Engineer: The target is the VWFA domain of the Mycobacterium leprae UPF0353 protein MLBr01808: VVMLVIDVSQSMRATDVEPNRMAAAQEAAKQFAGELTPGINLGLIAYAGTATVLVSPTTNRYATKNALDKLQFADRTATGEAIFTALQAIATVGAVIGGGEMPPPARIVLFSDGKETMPTNPDNPKGAYTAARTAKDQGVPISTISFGTVYGFVEINGQRQPVPVDDETMKKVAQLSGGNSYNAATLAELKAVYASL

The starting antibody Fv, numbered sequentially along each chain, is: VH: EVQLVQSGAEVKKPGESLKISCKGSGYLSIIDIIGWVRQMPGKGLEWMGIILLGTSETRYSPSFQGQVTISADKSITTAYLQWSSLKASDTAMYYCAREPPSFSSPDPLLWGQGTLVTVSS VL: DIVMTQTPLSSPVTLGQPASISCRSSQSVTEIDRKRWLSWLQQRPGQPPRLLIYEASNRASGVPDRFSGSGAGTDFTLKISRVEAEDVGVYYCMQDLSAPYTFGGGTKVEIK

Folding the sequences together gives this model.
């Protein structure tokens, strides 16, 4: 089971990655879905201020690709909640498929620019680091793919807002969960890593 | 509907040990956060600490660190509050509270019915 | 620890009249995206606490619309537009931005 978790917060509007962070993440996720071993169940979560399961784990790649084309920007960034939502979805599928003996292997792939705004302290009980430690405890590594540069900005309500990529947070989430961290410029490397899994 | 059910009232003597429980009716997810709150007679509410059910990580308020043990049994979705040696000053009402990791719930904080602990000679 | 200070300590009120309770935090509980880590609880006599307001202004399920919350930063207010007999009890503000979570000292609402 693989859960794709995609940040749709307003910072993903930044155009420091071509054509913007969201479009780059959508394309990377669609490429991943197309290249994933056909028997593996794939799910999709989009998150901003809340996390929503858009596609429950399925072998139907078309469902995931269609949902990726329909993503819309939203306010706030609750990365910890998104990880917790993915873990709950994995646990639910594991109970159905695994029959309670040995759950199937599961992984999370997180597509984001790294900034968390709900909560801003990632060690808050609902924060991204807490969720990453929970993922490790459940045997679910998180691989992170960061999108953006330190020079990114967006216009919100007519004002220019800096939205630098937070690679440190993305690396820490991967480290805490036992996964790996990548950036958009290394998409070919990401393909090689998933082939080795 | 999720409800928190706490163990029954306790009457104890100083120096005795005690473990009280808080169990989710219906379910408690391994990703839920359970907290314990003390209310001394005639006083306000005090957070004692929390436990993250998924990792069993605990975070205590400073005045309770080393005074109690918060634990959980994930297999029966139950959290515990435990004293190794009760004092008369531990006489209070103890509540558990559940906080899901999601911000989308319209009722993100649920409370147990309380467990009265009386410690007297 | 974030200290939560409530005023008044006691609010005797005539039935049908408004009540207003203030809560001040020792540091901002409002984050960059305007998430307000501030809740209001009600504890009726002999009952456990129940959630009234979360995120400073959102009513919990089943809470009458005579209860409203407002505020940002360090200053928050709970209002009861028309106090009813069932509103007697103690009201607490609470922050969950930073563990340990902390409560205000409580405000007793009573009918005079």

Where do they meet?

Analyst: VH lies against target helices bearing Glu81, Phe84, Thr134 and Gln138. VL meets target Arg76, and both chains touch the target loop from Thr117 to Lys126. All structures and outcomes here come from computation, without experimental confirmation.

Engineer: What does the first step, VH E57Q in CDR-H2, do?

Analyst: Predicted binding is sharply reduced. VH Glu57 forms a salt bridge with target Arg133. Glutamine has a similar shape but no charge, which may explain the loss, although the variant cannot be placed reliably.

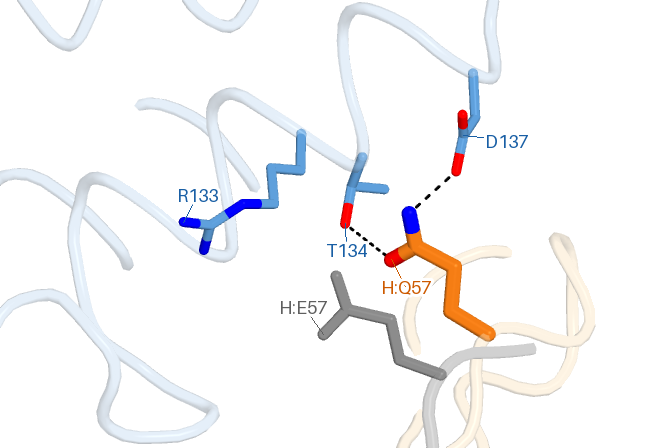
VH E57Q near target Arg133, Thr134 and Asp137, with the old side chain gray, the new one orange and target residues blue. Only one of the repeated predictions is pictured each time, with dashes for its possible hydrogen bonds; the text goes by what most predictions agree on, which may be fewer bonds.

Engineer: And VL E31M in CDR-L1 with VL Y101F in CDR-L3?

Analyst: The pair scores far below the incumbent, the best design so far. VL Glu31 hydrogen-bonds to the side chain and backbone of target Thr120, whereas VL Tyr101 only grazes target Pro125. Methionine probably forfeits those bonds, but neither mutation is isolated.

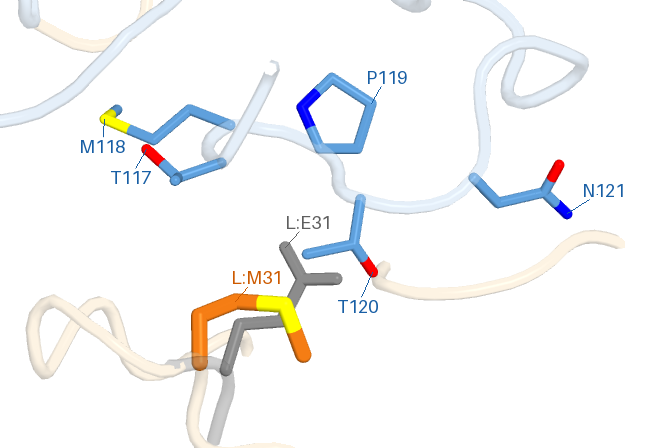
VL E31M beside target Thr117 through Asn121.

Engineer: How about VL D33M in CDR-L1?

Analyst: Computed binding goes down steeply. VL Asp33 makes a salt bridge with target Arg76 and a hydrogen bond with target Thr117. Methionine suits neither interaction, though no dependable structure shows what it does instead.

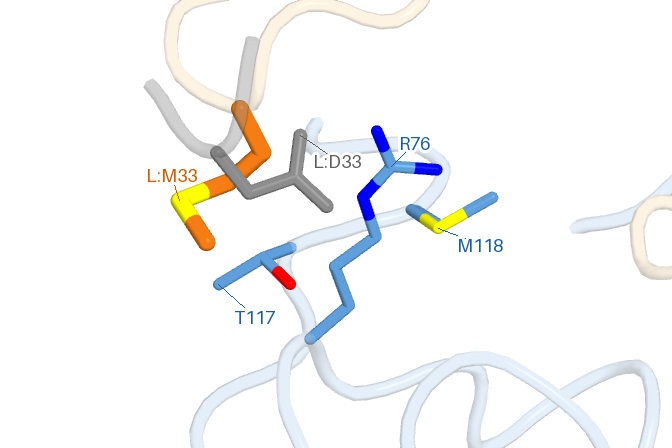
VL D33M with target Arg76, Thr117 and Met118.

Engineer: What happens with VL E31D?

Analyst: It is strongly disfavored by the calculation. Aspartate keeps the charge but is one methylene shorter, suggesting that the reach to target Thr120 matters. The new geometry is uncertain.

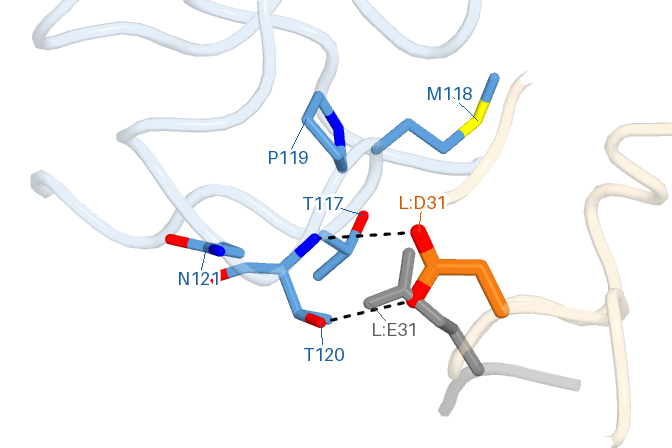
VL E31D near target Pro119, Thr120 and Asn121.

Engineer: Suppose VH I30F in CDR-H1 accompanies VL D33L.

Analyst: Predicted binding is essentially unchanged, so the start remains the incumbent. VH Phe30 keeps isoleucine's contact with target Gln138 and adds Leu87 and Ala91. VL Leu33 loses the salt bridge and the bond to target Thr117, but rests against target Asp75 and Arg76, bonding to the latter through backbone. VH Arg59 also loses its bond to target Thr130. Gains may offset losses; in this combination, at least, VL Asp33 is replaceable.

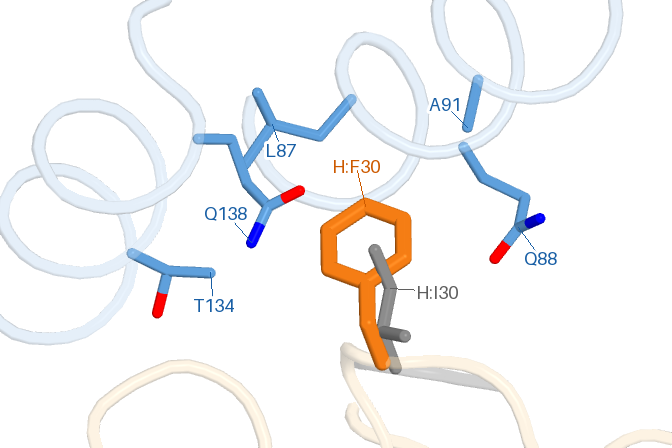
VH I30F among target Leu87, Ala91 and Gln138.

Engineer: What about VH S102K and F103W in CDR-H3?

Analyst: That variant is predicted to bind much worse. Both original residues hydrogen-bond to target Glu81, VH Phe103 through its backbone, while its ring nestles among target Ala78, Met118 and Lys126. Larger side chains may crowd this spot, but their placement is unresolved.

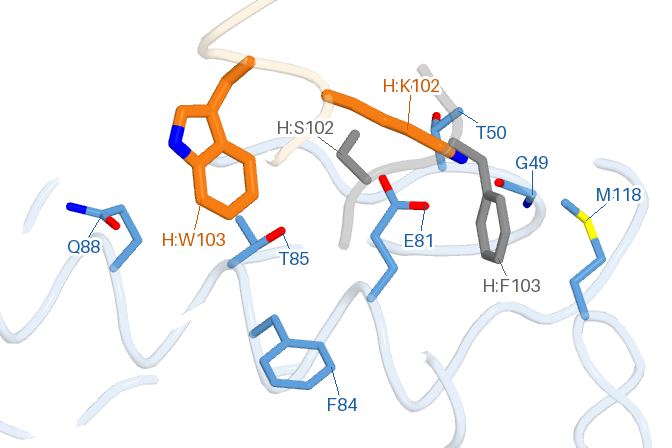
VH S102K and F103W, overlaid on the incumbent's pose, near target Glu81, Phe84 and Met118.

Engineer: Next, VH S29R in CDR-H1 with VH G54M in CDR-H2?

Analyst: Computed binding goes down. VH Ser29 hydrogen-bonds to target Gln88, and VH Gly54 skims target Thr134, Asp137 and Gln138. Without a trustworthy structure for the variant, the contacts cannot say which mutation is responsible.

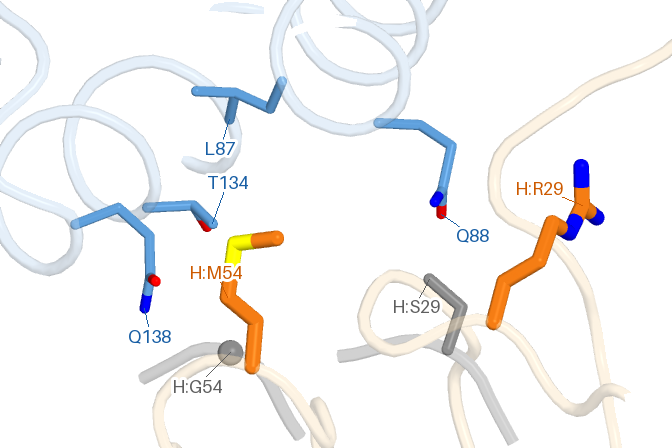
VH S29R and G54M with target Gln88, Thr134 and Gln138.

Engineer: And VH I31L in CDR-H1 plus VH R59Q in CDR-H2?

Analyst: Predicted binding is greatly reduced. VH Ile31 touches target Phe84, while VH Arg59 bonds to target Thr130 and the Asp123 backbone. The shorter glutamine might not span those partners, though leucine's different branching could also contribute.

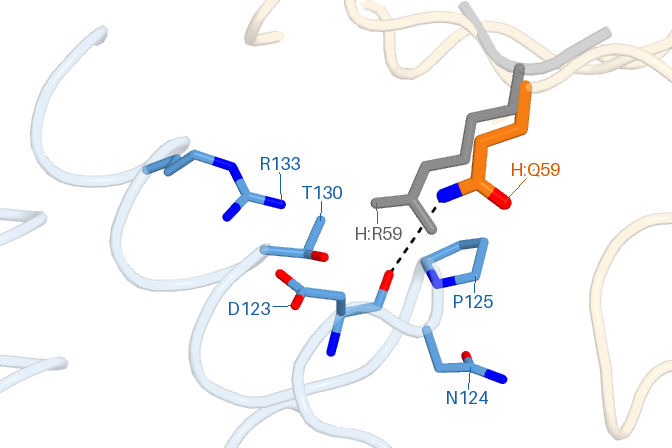
VH R59Q near target Asp123, Pro125 and Thr130.

Engineer: How does VH P101I in CDR-H3 fare?

Analyst: Predicted binding is improved, making this the incumbent. Proline contacts target Phe84; isoleucine reaches Glu81 and Lys126 as well. VH Ile33 also gains target Lys126, while VH Ile30 loses target Gln138. Broader packing or a freer backbone could explain the benefit.

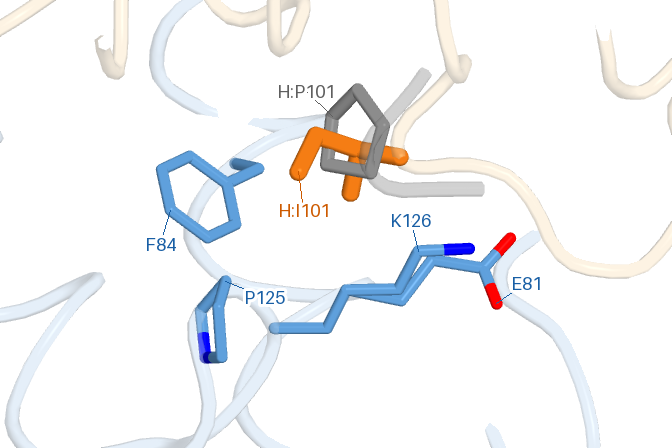
VH P101I with target Glu81, Phe84 and Lys126.

Engineer: On that background, what does VH F103L do?

Analyst: It scores below the incumbent. Leucine retains the backbone bond to target Glu81 and the contacts with Met118 and Lys126, but no longer packs against Ala78 or Glu81. The phenyl ring seems to fill this space better.

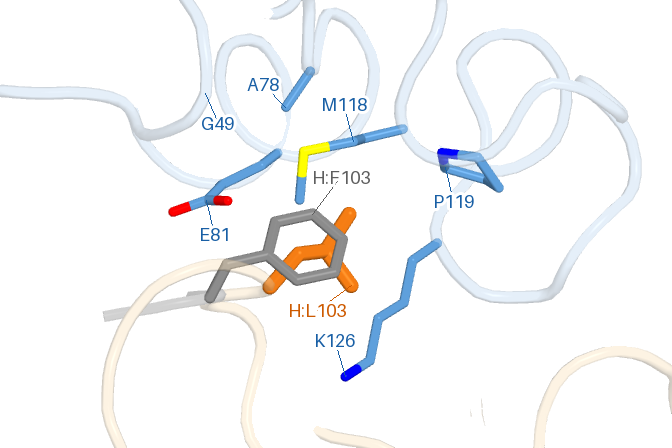
VH F103L among target Ala78, Glu81, Met118 and Lys126.

Engineer: What of VH R59A with VL E31N?

Analyst: The calculation strongly disfavors them. Alanine cannot reproduce arginine's bonds to target Asp123 and Thr130, and asparagine may fall short of target Thr120. Both explanations are inferred from the incumbent, since the variant's arrangement is unclear.

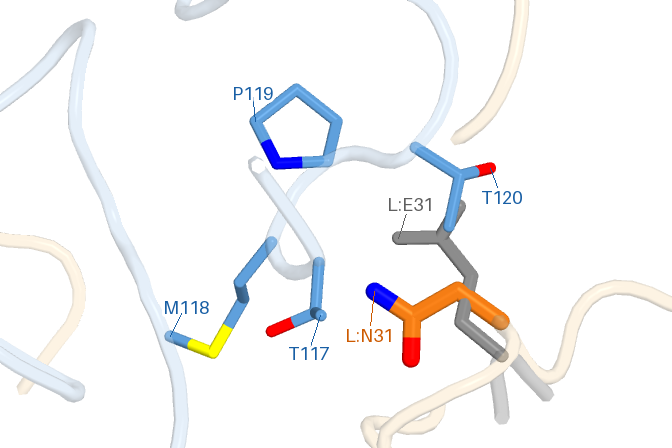
VL E31N, overlaid on the incumbent's pose, beside target Thr117 through Thr120.

Engineer: And VH R59S with VL E31V?

Analyst: Computed binding again goes far down, with no reliable structure. Serine is short and valine's side chain cannot hydrogen-bond, so the same polar links are probably lost. Their separate costs are unknown.

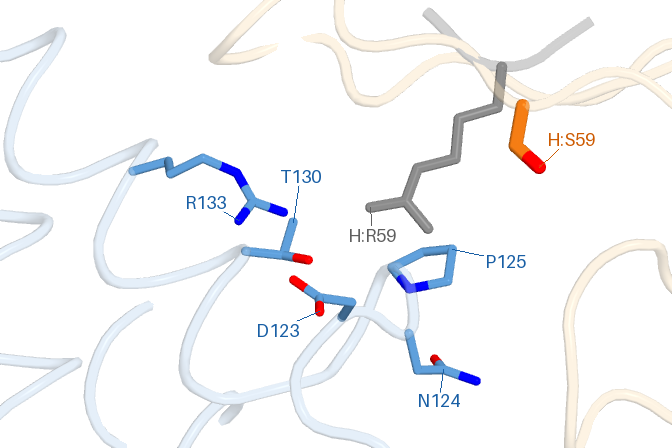
VH R59S near target Asp123, Pro125 and Thr130.

Engineer: How about VH I33V in CDR-H1 together with VL Y101F?

Analyst: They score far below the incumbent. Valine may lose isoleucine's contact with target Lys126, and phenylalanine removes a hydroxyl from a residue that just brushes target Pro125. Such modest contacts do not readily explain so large a drop.

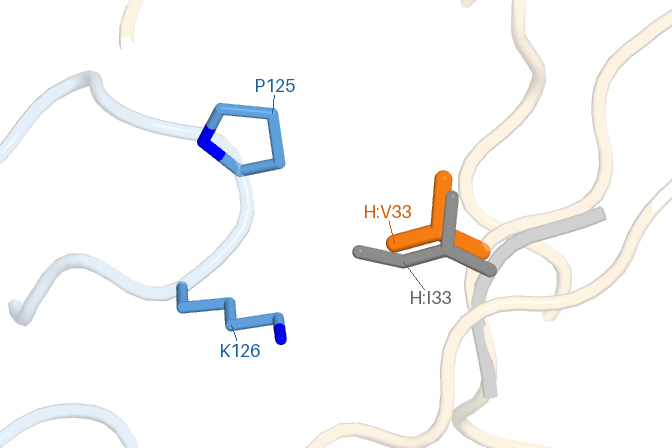
VH I33V beside target Pro125 and Lys126.

Engineer: What comes of VH G54V with VL K35Y in CDR-L1?

Analyst: The pair is predicted to bind better, and both carry forward. VH Val54 settles against target Thr134 and Gln138, which glycine hardly reaches. VL Tyr35 keeps lysine's contact with target Met118 and adds Arg76, which also gains a salt bridge to VL Glu55. Extra packing and removing a positive charge near that arginine may both help.

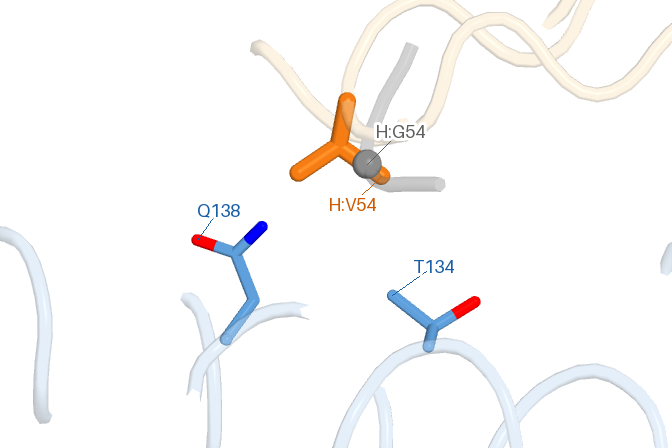
VH G54V with target Thr134 and Gln138.

Engineer: And VH I33W?

Analyst: Computed binding goes up, giving a new incumbent. In place of isoleucine's contact with target Lys126, tryptophan lies against target Pro125 and Thr130 and hydrogen-bonds to the Pro125 backbone. VH Ile31 also picks up target Leu87. Indole offers a broad face and a hydrogen-bond donor, apparently outweighing the contacts lost between VH Val54 and target Thr134, and between VH Ile101 and target Glu81.

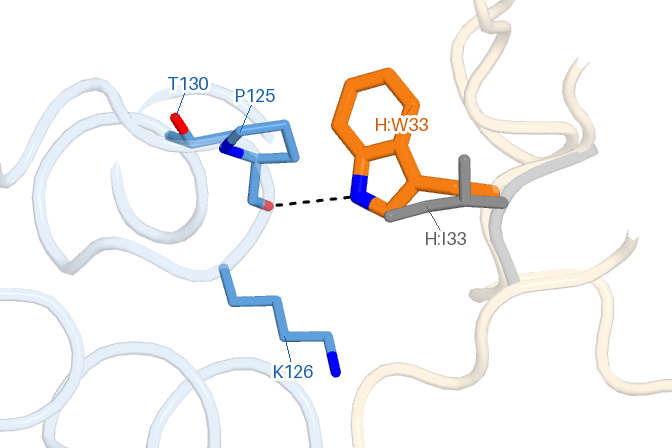
VH I33W near target Pro125, Lys126 and Thr130.

Engineer: What about VH I31F with VH P100S in CDR-H3?

Analyst: This step is favored by the calculation, and both mutations stay. VH Phe31 keeps isoleucine's contacts with target Phe84, Leu87 and Gln88, adding Ala91 and Thr134. VH Ser100 preserves proline's backbone bond to target Lys126. The ring plausibly suits this largely hydrophobic patch, but serine may contribute too.

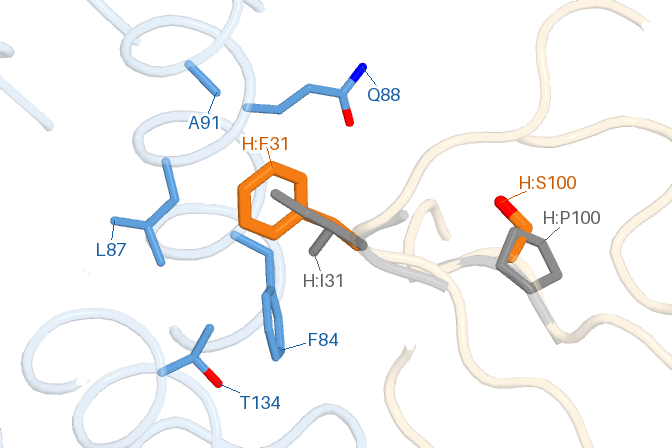
VH I31F and P100S with target Phe84, Leu87, Ala91 and Thr134.

Engineer: Which design is best overall?

Analyst: The one carrying VH I31F, I33W, G54V, P100S and P101I with VL K35Y. It is predicted to bind far better than the start, with a confidently modelled interface: VH: EVQLVQSGAEVKKPGESLKISCKGSGYLSIFDWIGWVRQMPGKGLEWMGIILLVTSETRYSPSFQGQVTISADKSITTAYLQWSSLKASDTAMYYCARESISFSSPDPLLWGQGTLVTVSS VL: DIVMTQTPLSSPVTLGQPASISCRSSQSVTEIDRYRWLSWLQQRPGQPPRLLIYEASNRASGVPDRFSGSGAGTDFTLKISRVEAEDVGVYYCMQDLSAPYTFGGGTKVEIK

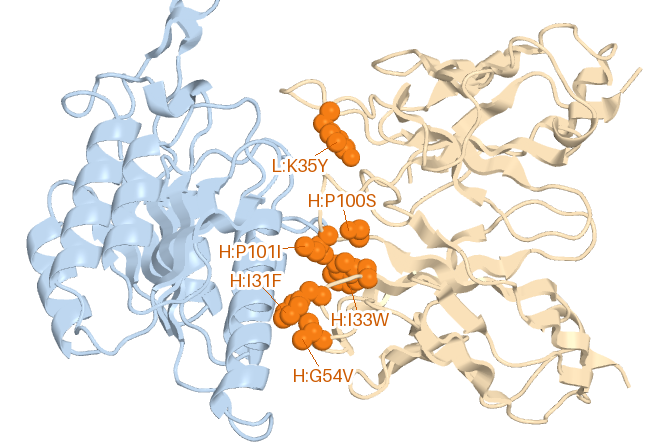
The final complex, with the target pale blue, the binder pale orange and side chains differing from the start as orange spheres.

Engineer: So what does this target want from a binder?

Analyst: The predictions favor hydrophobic coverage of its helices, with isoleucine at VH 101 and phenylalanine at VH 103, plus tryptophan at VH 33 against target Pro125. VH Phe31, VH Val54 and VL Tyr35 extend the packing, though each is supported only as half of a pair.

They also favor keeping long polar side chains: VL Glu31 for target Thr120, probably VH Arg59 for target Asp123 and Thr130, and VH Glu57, although its salt bridge is absent from the final model. They argue against shortening VL 31, neutralizing VH 57, putting methionine at VL 33 or leucine at VH 103, and enlarging VH 102 and 103 together.